Substitutions in a minibinder against phosphoglycolate phosphatase

The target is phosphoglycolate phosphatase from Acidobacteriota: MRAGAERPVRAVLLDMDGVLVFSEEAWFLVYNRTLAHFSRPPISRAAFDAIYGNGTKADRDAYMPDRTVEEVDEAYGRFFEEHLEAVRPNEEARVLLAALRERGVASAVATNTQHRLARRVLSLTGLLPLLDAVACADEAGAGKPDPAVLHLAASRLRVPLSDCLFVGDSKYDRMAARSAGVRFAGYRMGHRVRIDSLAEVLPRLAPASGCENPAS

The starting design is a minibinder of 64 residues: MKSLVELVIEELDKKFKFKDKKERQEFIFKFLYELAKELAKNGFKSSEDYQKASEKAIKKVLKQ

A model of the two together, with the target as the first chain:
């Protein structure tokens, strides 16, 4: 059994969907609204569940190959506005983010969702002012499982990835963390470090920030 | 528009009149940690649930 953490956590990176907000139902509606817009048949819930979280390029390749990623992203953004009432904030996330701030631990979103939409969701759910940065796959040039968005998030926080903890809820989050070499906690998913409540992040930070200067 | 957590922090600032920034940060962090545990354990669907969890969290911090 290993005693203590190797390095204090100076920043927490978080997936958006499934961690900070619950938007899967909204996305199912948006996927099918977008398909209808492009004269494509709807997908089943099972088909949606199989592809959800892979990013716009994967969606386009599978179901809308005659459209550009940009066209699909634009439609997603437009039609998501019609389903905002189906998006619910994770109230555990708000308390976590407030506690991180009080401890002087930085926080950022690292999401496959397009940056304009992610910022809209975070703003409408009241989470955006609680975050120090937002990093999205379209800004990073690739989505999870590629680690680019984690590198971008850490860069925006000016904290090395070795001082970060990434919290995600999908296999793609775990794969991105593994590729980047960043510590990972799986929120309600199978993993060596599984958490079932975001409160479980807090004891993993260490009692102090790990610097000689506690917050003044 | 302020979230429930922001409103509760404002009420704590009014109630406890902290001496300095360090005392405030330590108290608020301990409170938020206890609040997070209460909400994870019991869930919440209303401001009443949040209020009850907040009261329990304050009580626990004051015992520490």
């Amino acid at each position: 059994m290993r005693a203590g953490a190797e390095r204090p956590v100076r920043a927490v990176l978080l997936d958006m969907d499934g961690v900070l907000v619950f938007s899967e139902e909204a996305w199912f509606l948006v996927y099918n609204r977008t398909l209808a817009h492009f004269s494509r048949p709807p997908i089943s819930r099972a088909a949606f569940d199989a592809i959800y979280g892979n990013g716009t390029k994967a969606d386009r390749d599978a179901y809308m190959p005659d459209r550009t990623v940009e066209e699909v992203d634009e439609a997603y953004g437009r039609f998501f506005e019609e389903h905002l009432e189906a998006v619910r904030p994770n109230e555990e996330a708000r308390v976590l983010l407030a506690a991180l701030r009080e401890r002087g631990v930085a926080s950022a979103v690292a999401t496959n969702t397009q940056h304009r939409l992610a910022r809209r969701v975070l703003s409408l759910t009241g989470l955006l002012p609680l975050l120090d940065a937002v990093a999205c796959a379209d800004e990073a040039g690739a989505g999870k499982p590629d680690p680019a968005v984690l590198h971008l998030a850490a860069s925006r926080l000016r904290v090395p990835l070795s001082d970060c903890l990434f919290v995600g809820d999908s296999k793609y989050d775990r794969m991105a963390a593994r590729s980047a070499g960043v510590r990972f906690a799986g929120y309600r998913m199978g993993h060596r470090v599984r958490i079932d409540s975001l409160a479980e992040v807090l004891p993993r930070l260490a009692p102090a920030s790990g610097c000689e200067n506690p917050a003044s | 528009m302020k979230s429930l957590v922001e409103l509760v922090i404002e009420e704590l600032d009014k109630k406890f009149k902290f001496k300095d920034k360090k005392e405030r940060q330590e108290f608020i962090f301990k409170f938020l940690y206890e609040l997070a545990k209460e909400l994870a354990k019991n869930g919440f669907k209303s401001s009443e649930d949040y209020q009850k969890a907040s009261e329990k969290a304050i009580k626990k911090v004051l015992k520490q």

All structures and binding effects described here are computed predictions, and none has been measured.

The first trial evaluates Glu26Tyr. This binder is predicted to bind far more weakly than the parent, meaning the best design so far, here the starting design. Glu26 lies in the binder's second helix and makes no lasting contact with the target, and the variant cannot be placed reliably, so the contacts do not explain the loss.

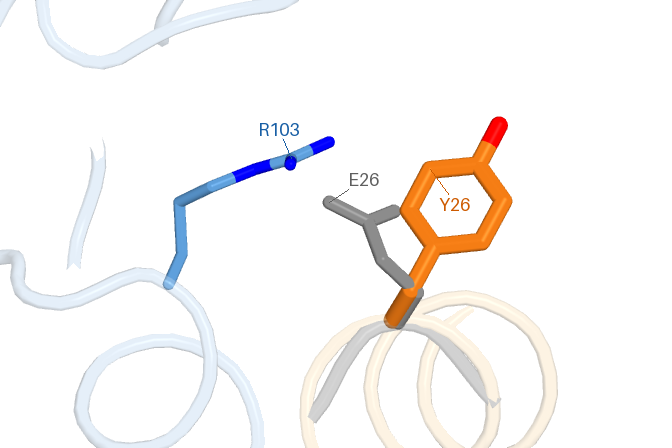
Glu26Tyr overlaid on the parent's pose near target Arg103, with the old side chain in gray, the new one in orange and target residues in blue. Dashes in these pictures mark polar contacts in a single prediction; the text goes by what most predictions agree on, which may be fewer bonds.

Phe29Val is classed as strongly reducing predicted affinity. In the parent, Phe29 extends from the second helix to rest against target Ala99, Arg103 and Leu202, whereas the variant has no dependable binding mode. Valine is also hydrophobic, but is probably too short to cover the surface that the ring spans.

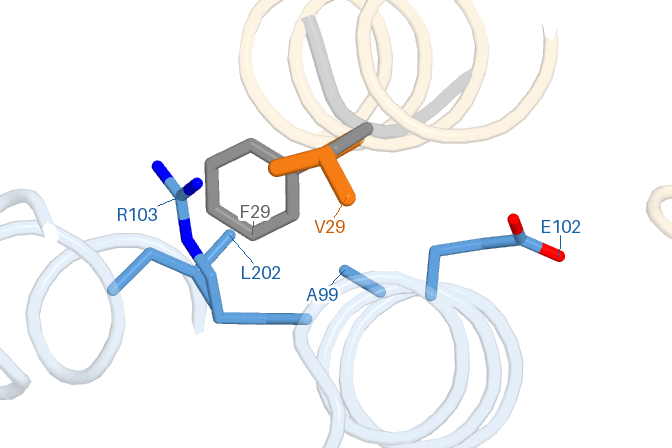
Phe29Val overlaid on the parent's pose, with target Ala99, Glu102, Arg103 and Leu202.

The Tyr33Phe variant shows reduced binding in the prediction. Both rings lie against target Leu202 and Pro203 from the second helix. Since the side chains differ only by a hydroxyl, that group appears to contribute, although the unchanged contacts do not reveal how.

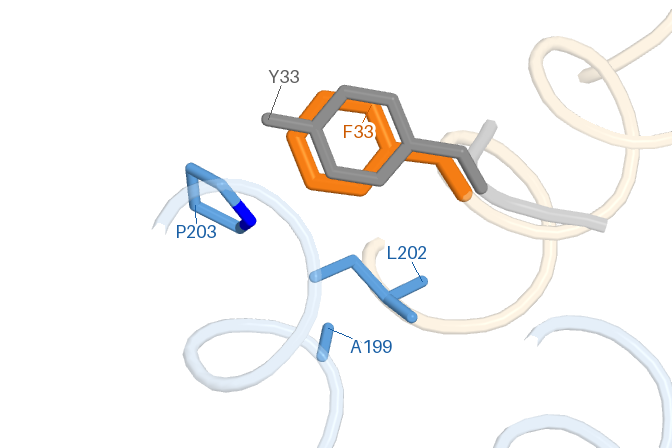
Tyr33Phe beside target Ala199, Leu202 and Pro203.

Here Phe29Trp sharply lowers predicted binding. The contacts of phenylalanine with target Ala99, Arg103 and Leu202 give way to an uncertain placement of the binder. Tryptophan is aromatic but bulkier, so together with valine it suggests that this site selects for size and shape as well as hydrophobicity.

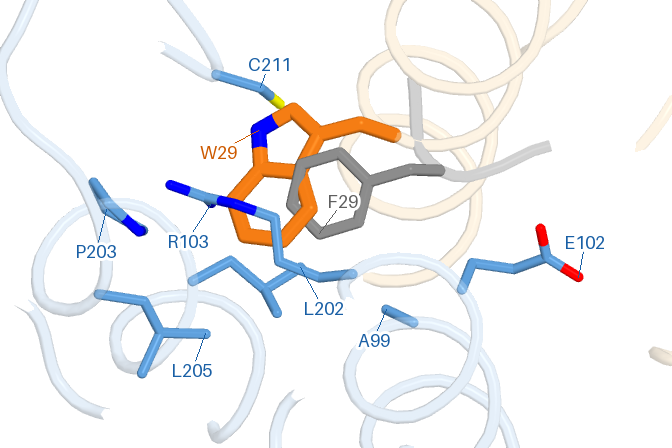
Phe29Trp among target residues including Ala99, Arg103, Leu202 and Pro203.

Computed binding after Lys21Thr is far worse than that of the parent. Lys21 sits early in the second helix with no persistent target partner, and the variant complex is not modelled with confidence. Threonine suits helices less well than lysine and may unsettle the binder, but the contacts themselves offer no explanation.

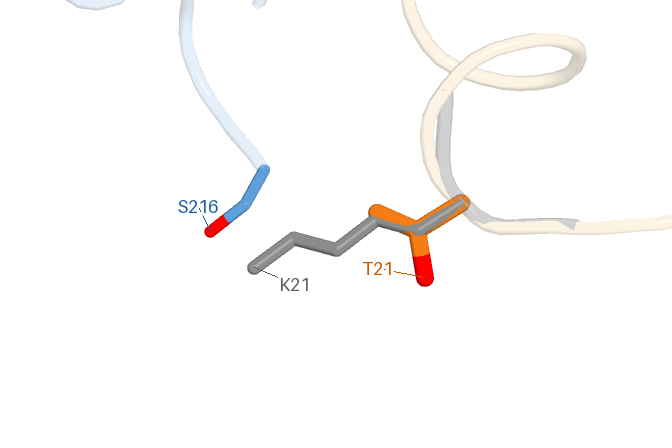
Lys21Thr superposed on the parent's pose, with target Ser216.

The next trial evaluates Leu35Pro, and this binder is expected to bind much more weakly than the parent. Leu35 meets target Val95 from within the second helix, while the proline variant finds no convincing position. Proline lacks the amide hydrogen needed for helical hydrogen bonding, so it may distort the helix as well as remove a hydrophobic contact.

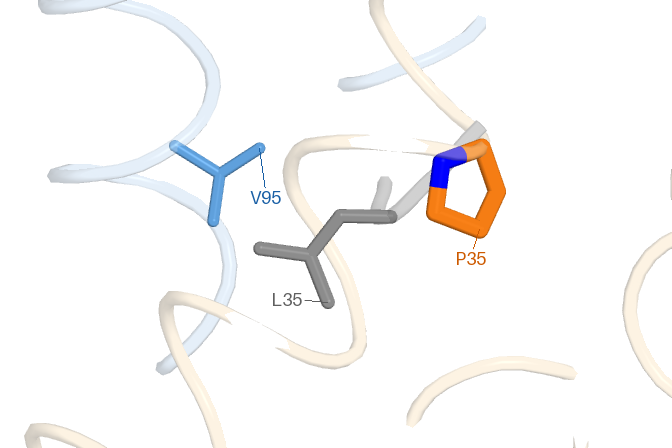
Leu35Pro opposite target Val95.

The prediction classes Glu26Gln as strongly affinity-reducing. Glu26 has no stable target contact to lose, and the variant's placement is uncertain. Glutamine keeps nearly the same shape but, like tyrosine, removes the negative charge. That charge may therefore matter indirectly, in a way the interface contacts do not show.

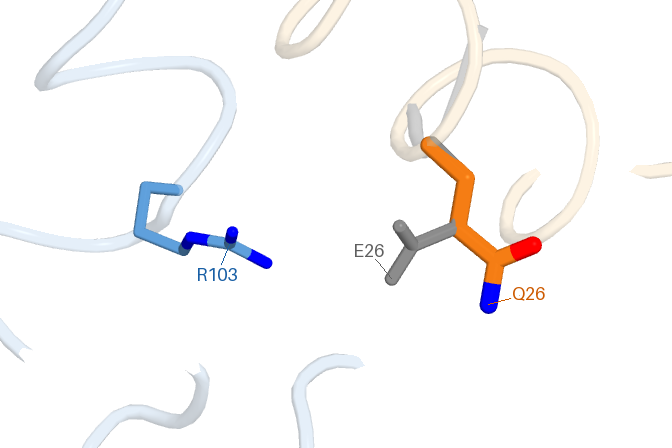
Glu26Gln superposed on the parent's pose, near target Arg103.

The Phe29Asp variant shows greatly reduced predicted binding. The ring that covers target Ala99, Arg103 and Leu202 is gone, and no trustworthy arrangement emerges. A short carboxylate is costly to withdraw from water and is probably a poor match for this largely nonpolar patch, despite the nearby arginine.

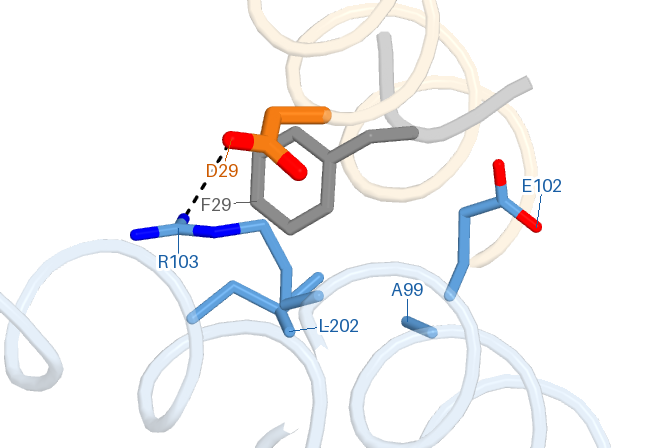
Phe29Asp with target Ala99, Glu102, Arg103 and Leu202.

Here Leu35Glu lowers modelled binding by a wide margin. Leucine gives target Val95 a nonpolar partner, whereas the contacts of glutamate cannot be assigned with confidence. Because helices accommodate glutamate readily, the loss of hydrophobic packing is a plausible cause shared with the proline variant.

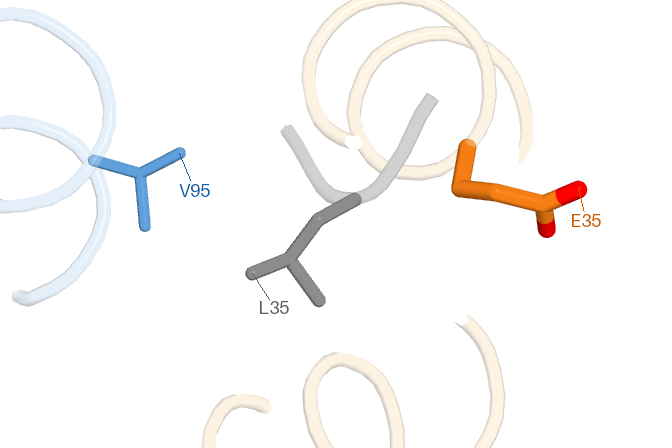
Leu35Glu overlaid on the parent's pose, opposite target Val95.

Predicted binding after Phe29Gln is much worse than that of the parent. Packing against target Ala99, Arg103 and Leu202 is again replaced by an ill-defined complex. Glutamine is uncharged and fairly long, but its flexible, polar side chain presumably cannot stand in for a flat hydrophobic ring.

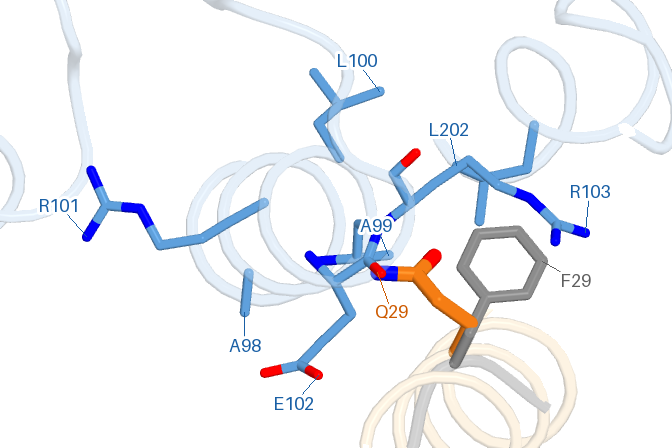
Phe29Gln overlaid on the parent's pose, with target Ala98 through Arg103 and Leu202.

When Ala36Ile is evaluated, the binder is predicted to bind far more strongly than the parent, which is still the starting design. Ala36, in the second helix, reaches only target Ala199. Isoleucine keeps that contact and adds target Glu92, Val95, Leu96 and Leu198. Its larger nonpolar side chain appears to fill a mostly hydrophobic recess between two target helices that alanine leaves open. This variant becomes the parent.

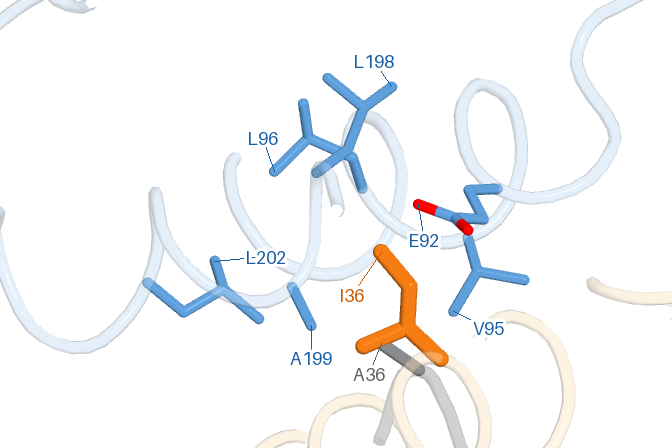
Ala36Ile among target Glu92, Val95, Leu96, Leu198, Ala199 and Leu202.

Ile28Lys is classed as greatly reducing computed affinity. Ile28, in the second helix, lies against target Glu102. Although lysine could in principle pair with that glutamate, the variant has no reliable placement. The position may need nonpolar bulk more than charge, particularly as binder Arg24 already forms a salt bridge with Glu102.

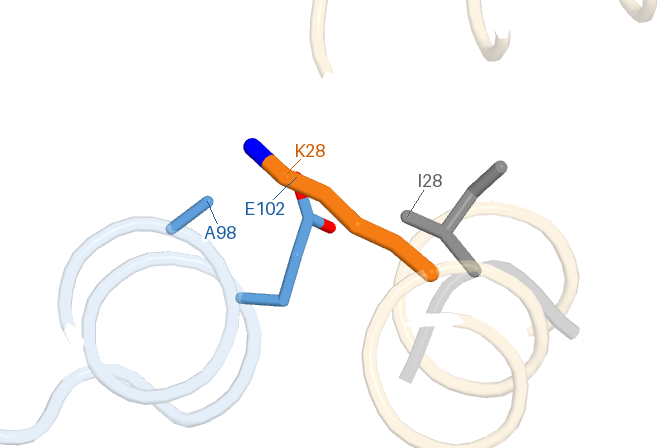
Ile28Lys superposed on the parent's pose, with target Ala98 and Glu102.

The Leu39Ile variant shows improved predicted binding. Leu39, in the second helix, only grazes target Glu91 and Val95, while isoleucine settles against Glu91. The two side chains are isomers, so the gain probably comes from shape, with branching nearer the backbone giving a closer fit. The substitution joins Ala36Ile in the new parent.

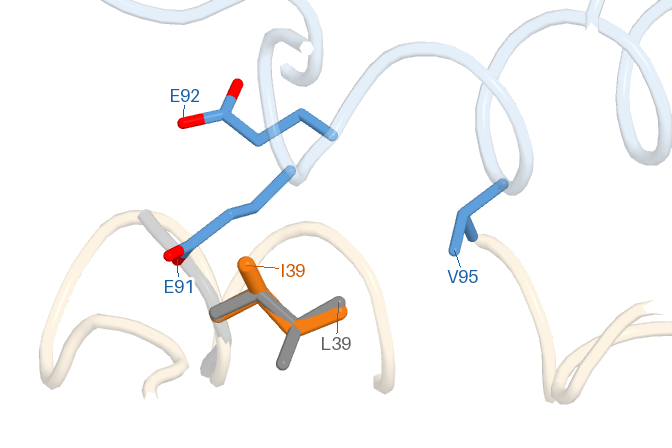
Leu39Ile beside target Glu91, Glu92 and Val95.

Here Phe29Glu steeply lowers predicted binding. Glutamate stays against target Arg103 and forms a salt bridge with it, but gives up Ala99 and Leu202. The wider interface also shifts: binder Ile9 gains target Glu102, and binder Tyr33 and Lys37 gain target Ala199, while binder Val5, Ile28 and Leu32 lose target Arg94, Glu102 and Val95, respectively. The new ion pair seems unable to repay the lost packing.

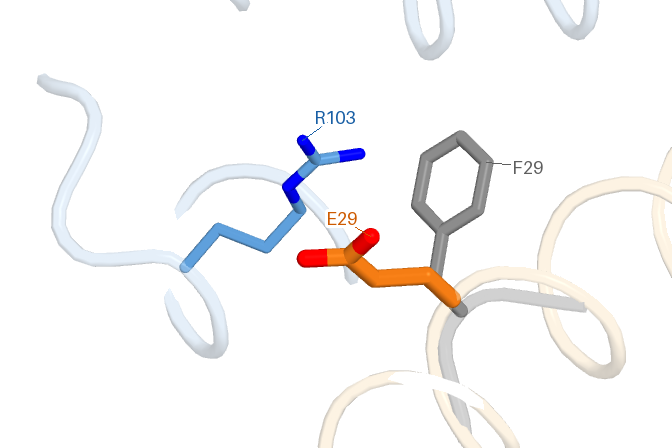
Phe29Glu with target Arg103, the parent binder overlaid on the variant's pose.

Modelled binding after Ser47Pro is about on par with that of the parent. Position 47 belongs to the binder's third helix, and neither side chain makes sustained contact with the target. Its distance from the interface may help explain why proline is tolerated here. The parent keeps Ser47.

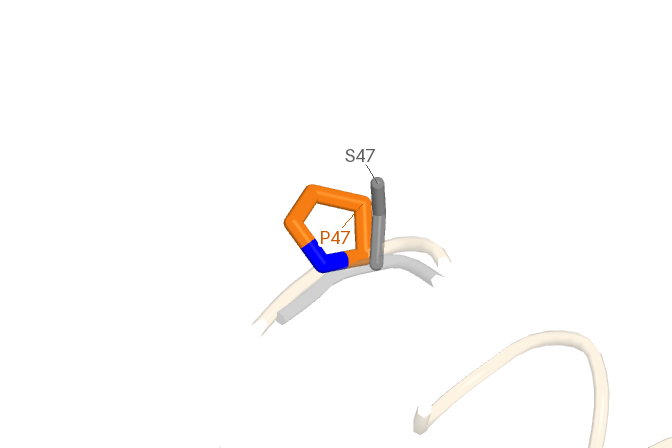
Ser47Pro, with no target residue near enough to be drawn.

Phe29Asp is evaluated again, now alongside Ile36 and Ile39, and this binder is predicted to bind far more weakly than the parent. This time the contacts are defined: aspartate touches target Arg103 and forms a salt bridge with it, but no longer reaches Ala99 or Leu202. The gains and losses elsewhere match those seen with glutamate, reinforcing the inference that charge pairing cannot replace the fit of the ring.

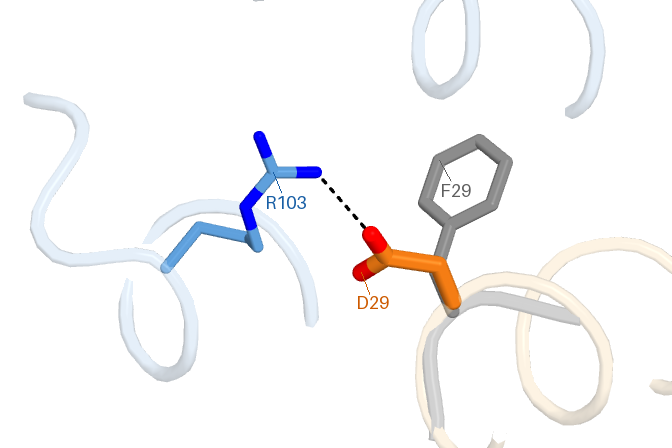
Phe29Asp with target Arg103, the parent binder superposed on the variant's pose.

The Leu32Phe variant shows greatly reduced binding in the prediction. Leu32, in the second helix, rests on target Val95, Ala98 and Ala99, and phenylalanine exchanges Ala98 for Glu102. Binder Ile9, Tyr33 and Ala40 gain target Glu102, Ala199 and Glu92, respectively, but binder Val5 loses target Arg94 and Val95, and binder Phe29 loses target Ala99. The ring is probably too bulky for this close approach and displaces its neighbours.

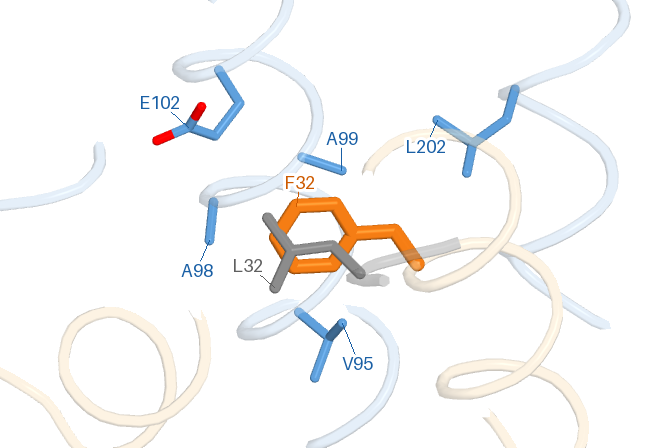
Leu32Phe among target Val95, Ala98, Ala99, Glu102 and Leu202.

The best design overall carries Ala36Ile and Leu39Ile, has a confidently modelled interface, and is predicted to bind far more strongly than the starting design.

Its sequence is: MKSLVELVIEELDKKFKFKDKKERQEFIFKFLYELIKEIAKNGFKSSEDYQKASEKAIKKVLKQ

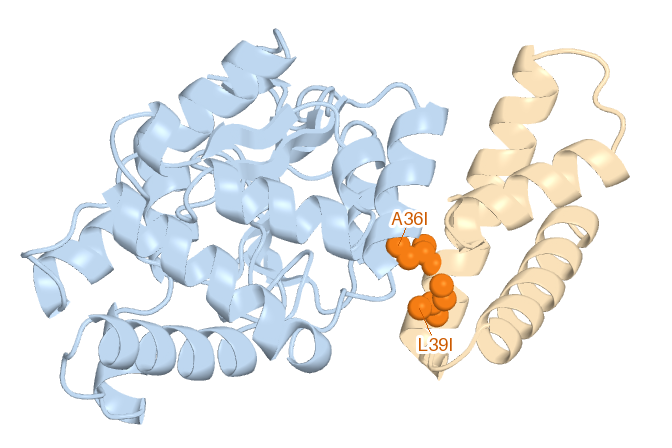
The whole final complex, with the target in pale blue, the binder in pale orange, and the Ala36Ile and Leu39Ile side chains as orange spheres.

The predictions favor a binder whose second helix lays a closely fitted hydrophobic face across target residues Glu91 to Arg103 and Leu198 to Pro203. The largest gain comes from isoleucine at binder position 36, which reaches target Val95, Leu96 and Leu198, and a further gain from isoleucine at 39, against target Glu91. Among the side chains tried, they prefer phenylalanine at 29 and tyrosine at 33 over target Leu202, leucine at 32 and 35 around target Val95, and isoleucine at 28 beside target Glu102. Binder Val5, Arg24 and Phe44 complete the modelled interface, contributing nonpolar contacts, a salt bridge to target Glu102 and a backbone hydrogen bond to target Glu91, respectively, although no trial tests them.

The predictions disfavor trading hydrophobic contacts for polar or charged side chains, even where a salt bridge forms, as well as extra bulk at binder positions 29 and 32 and proline at 35. They also favor keeping binder Lys21 and Glu26, a reminder that a residue without a lasting target contact is not necessarily free to change.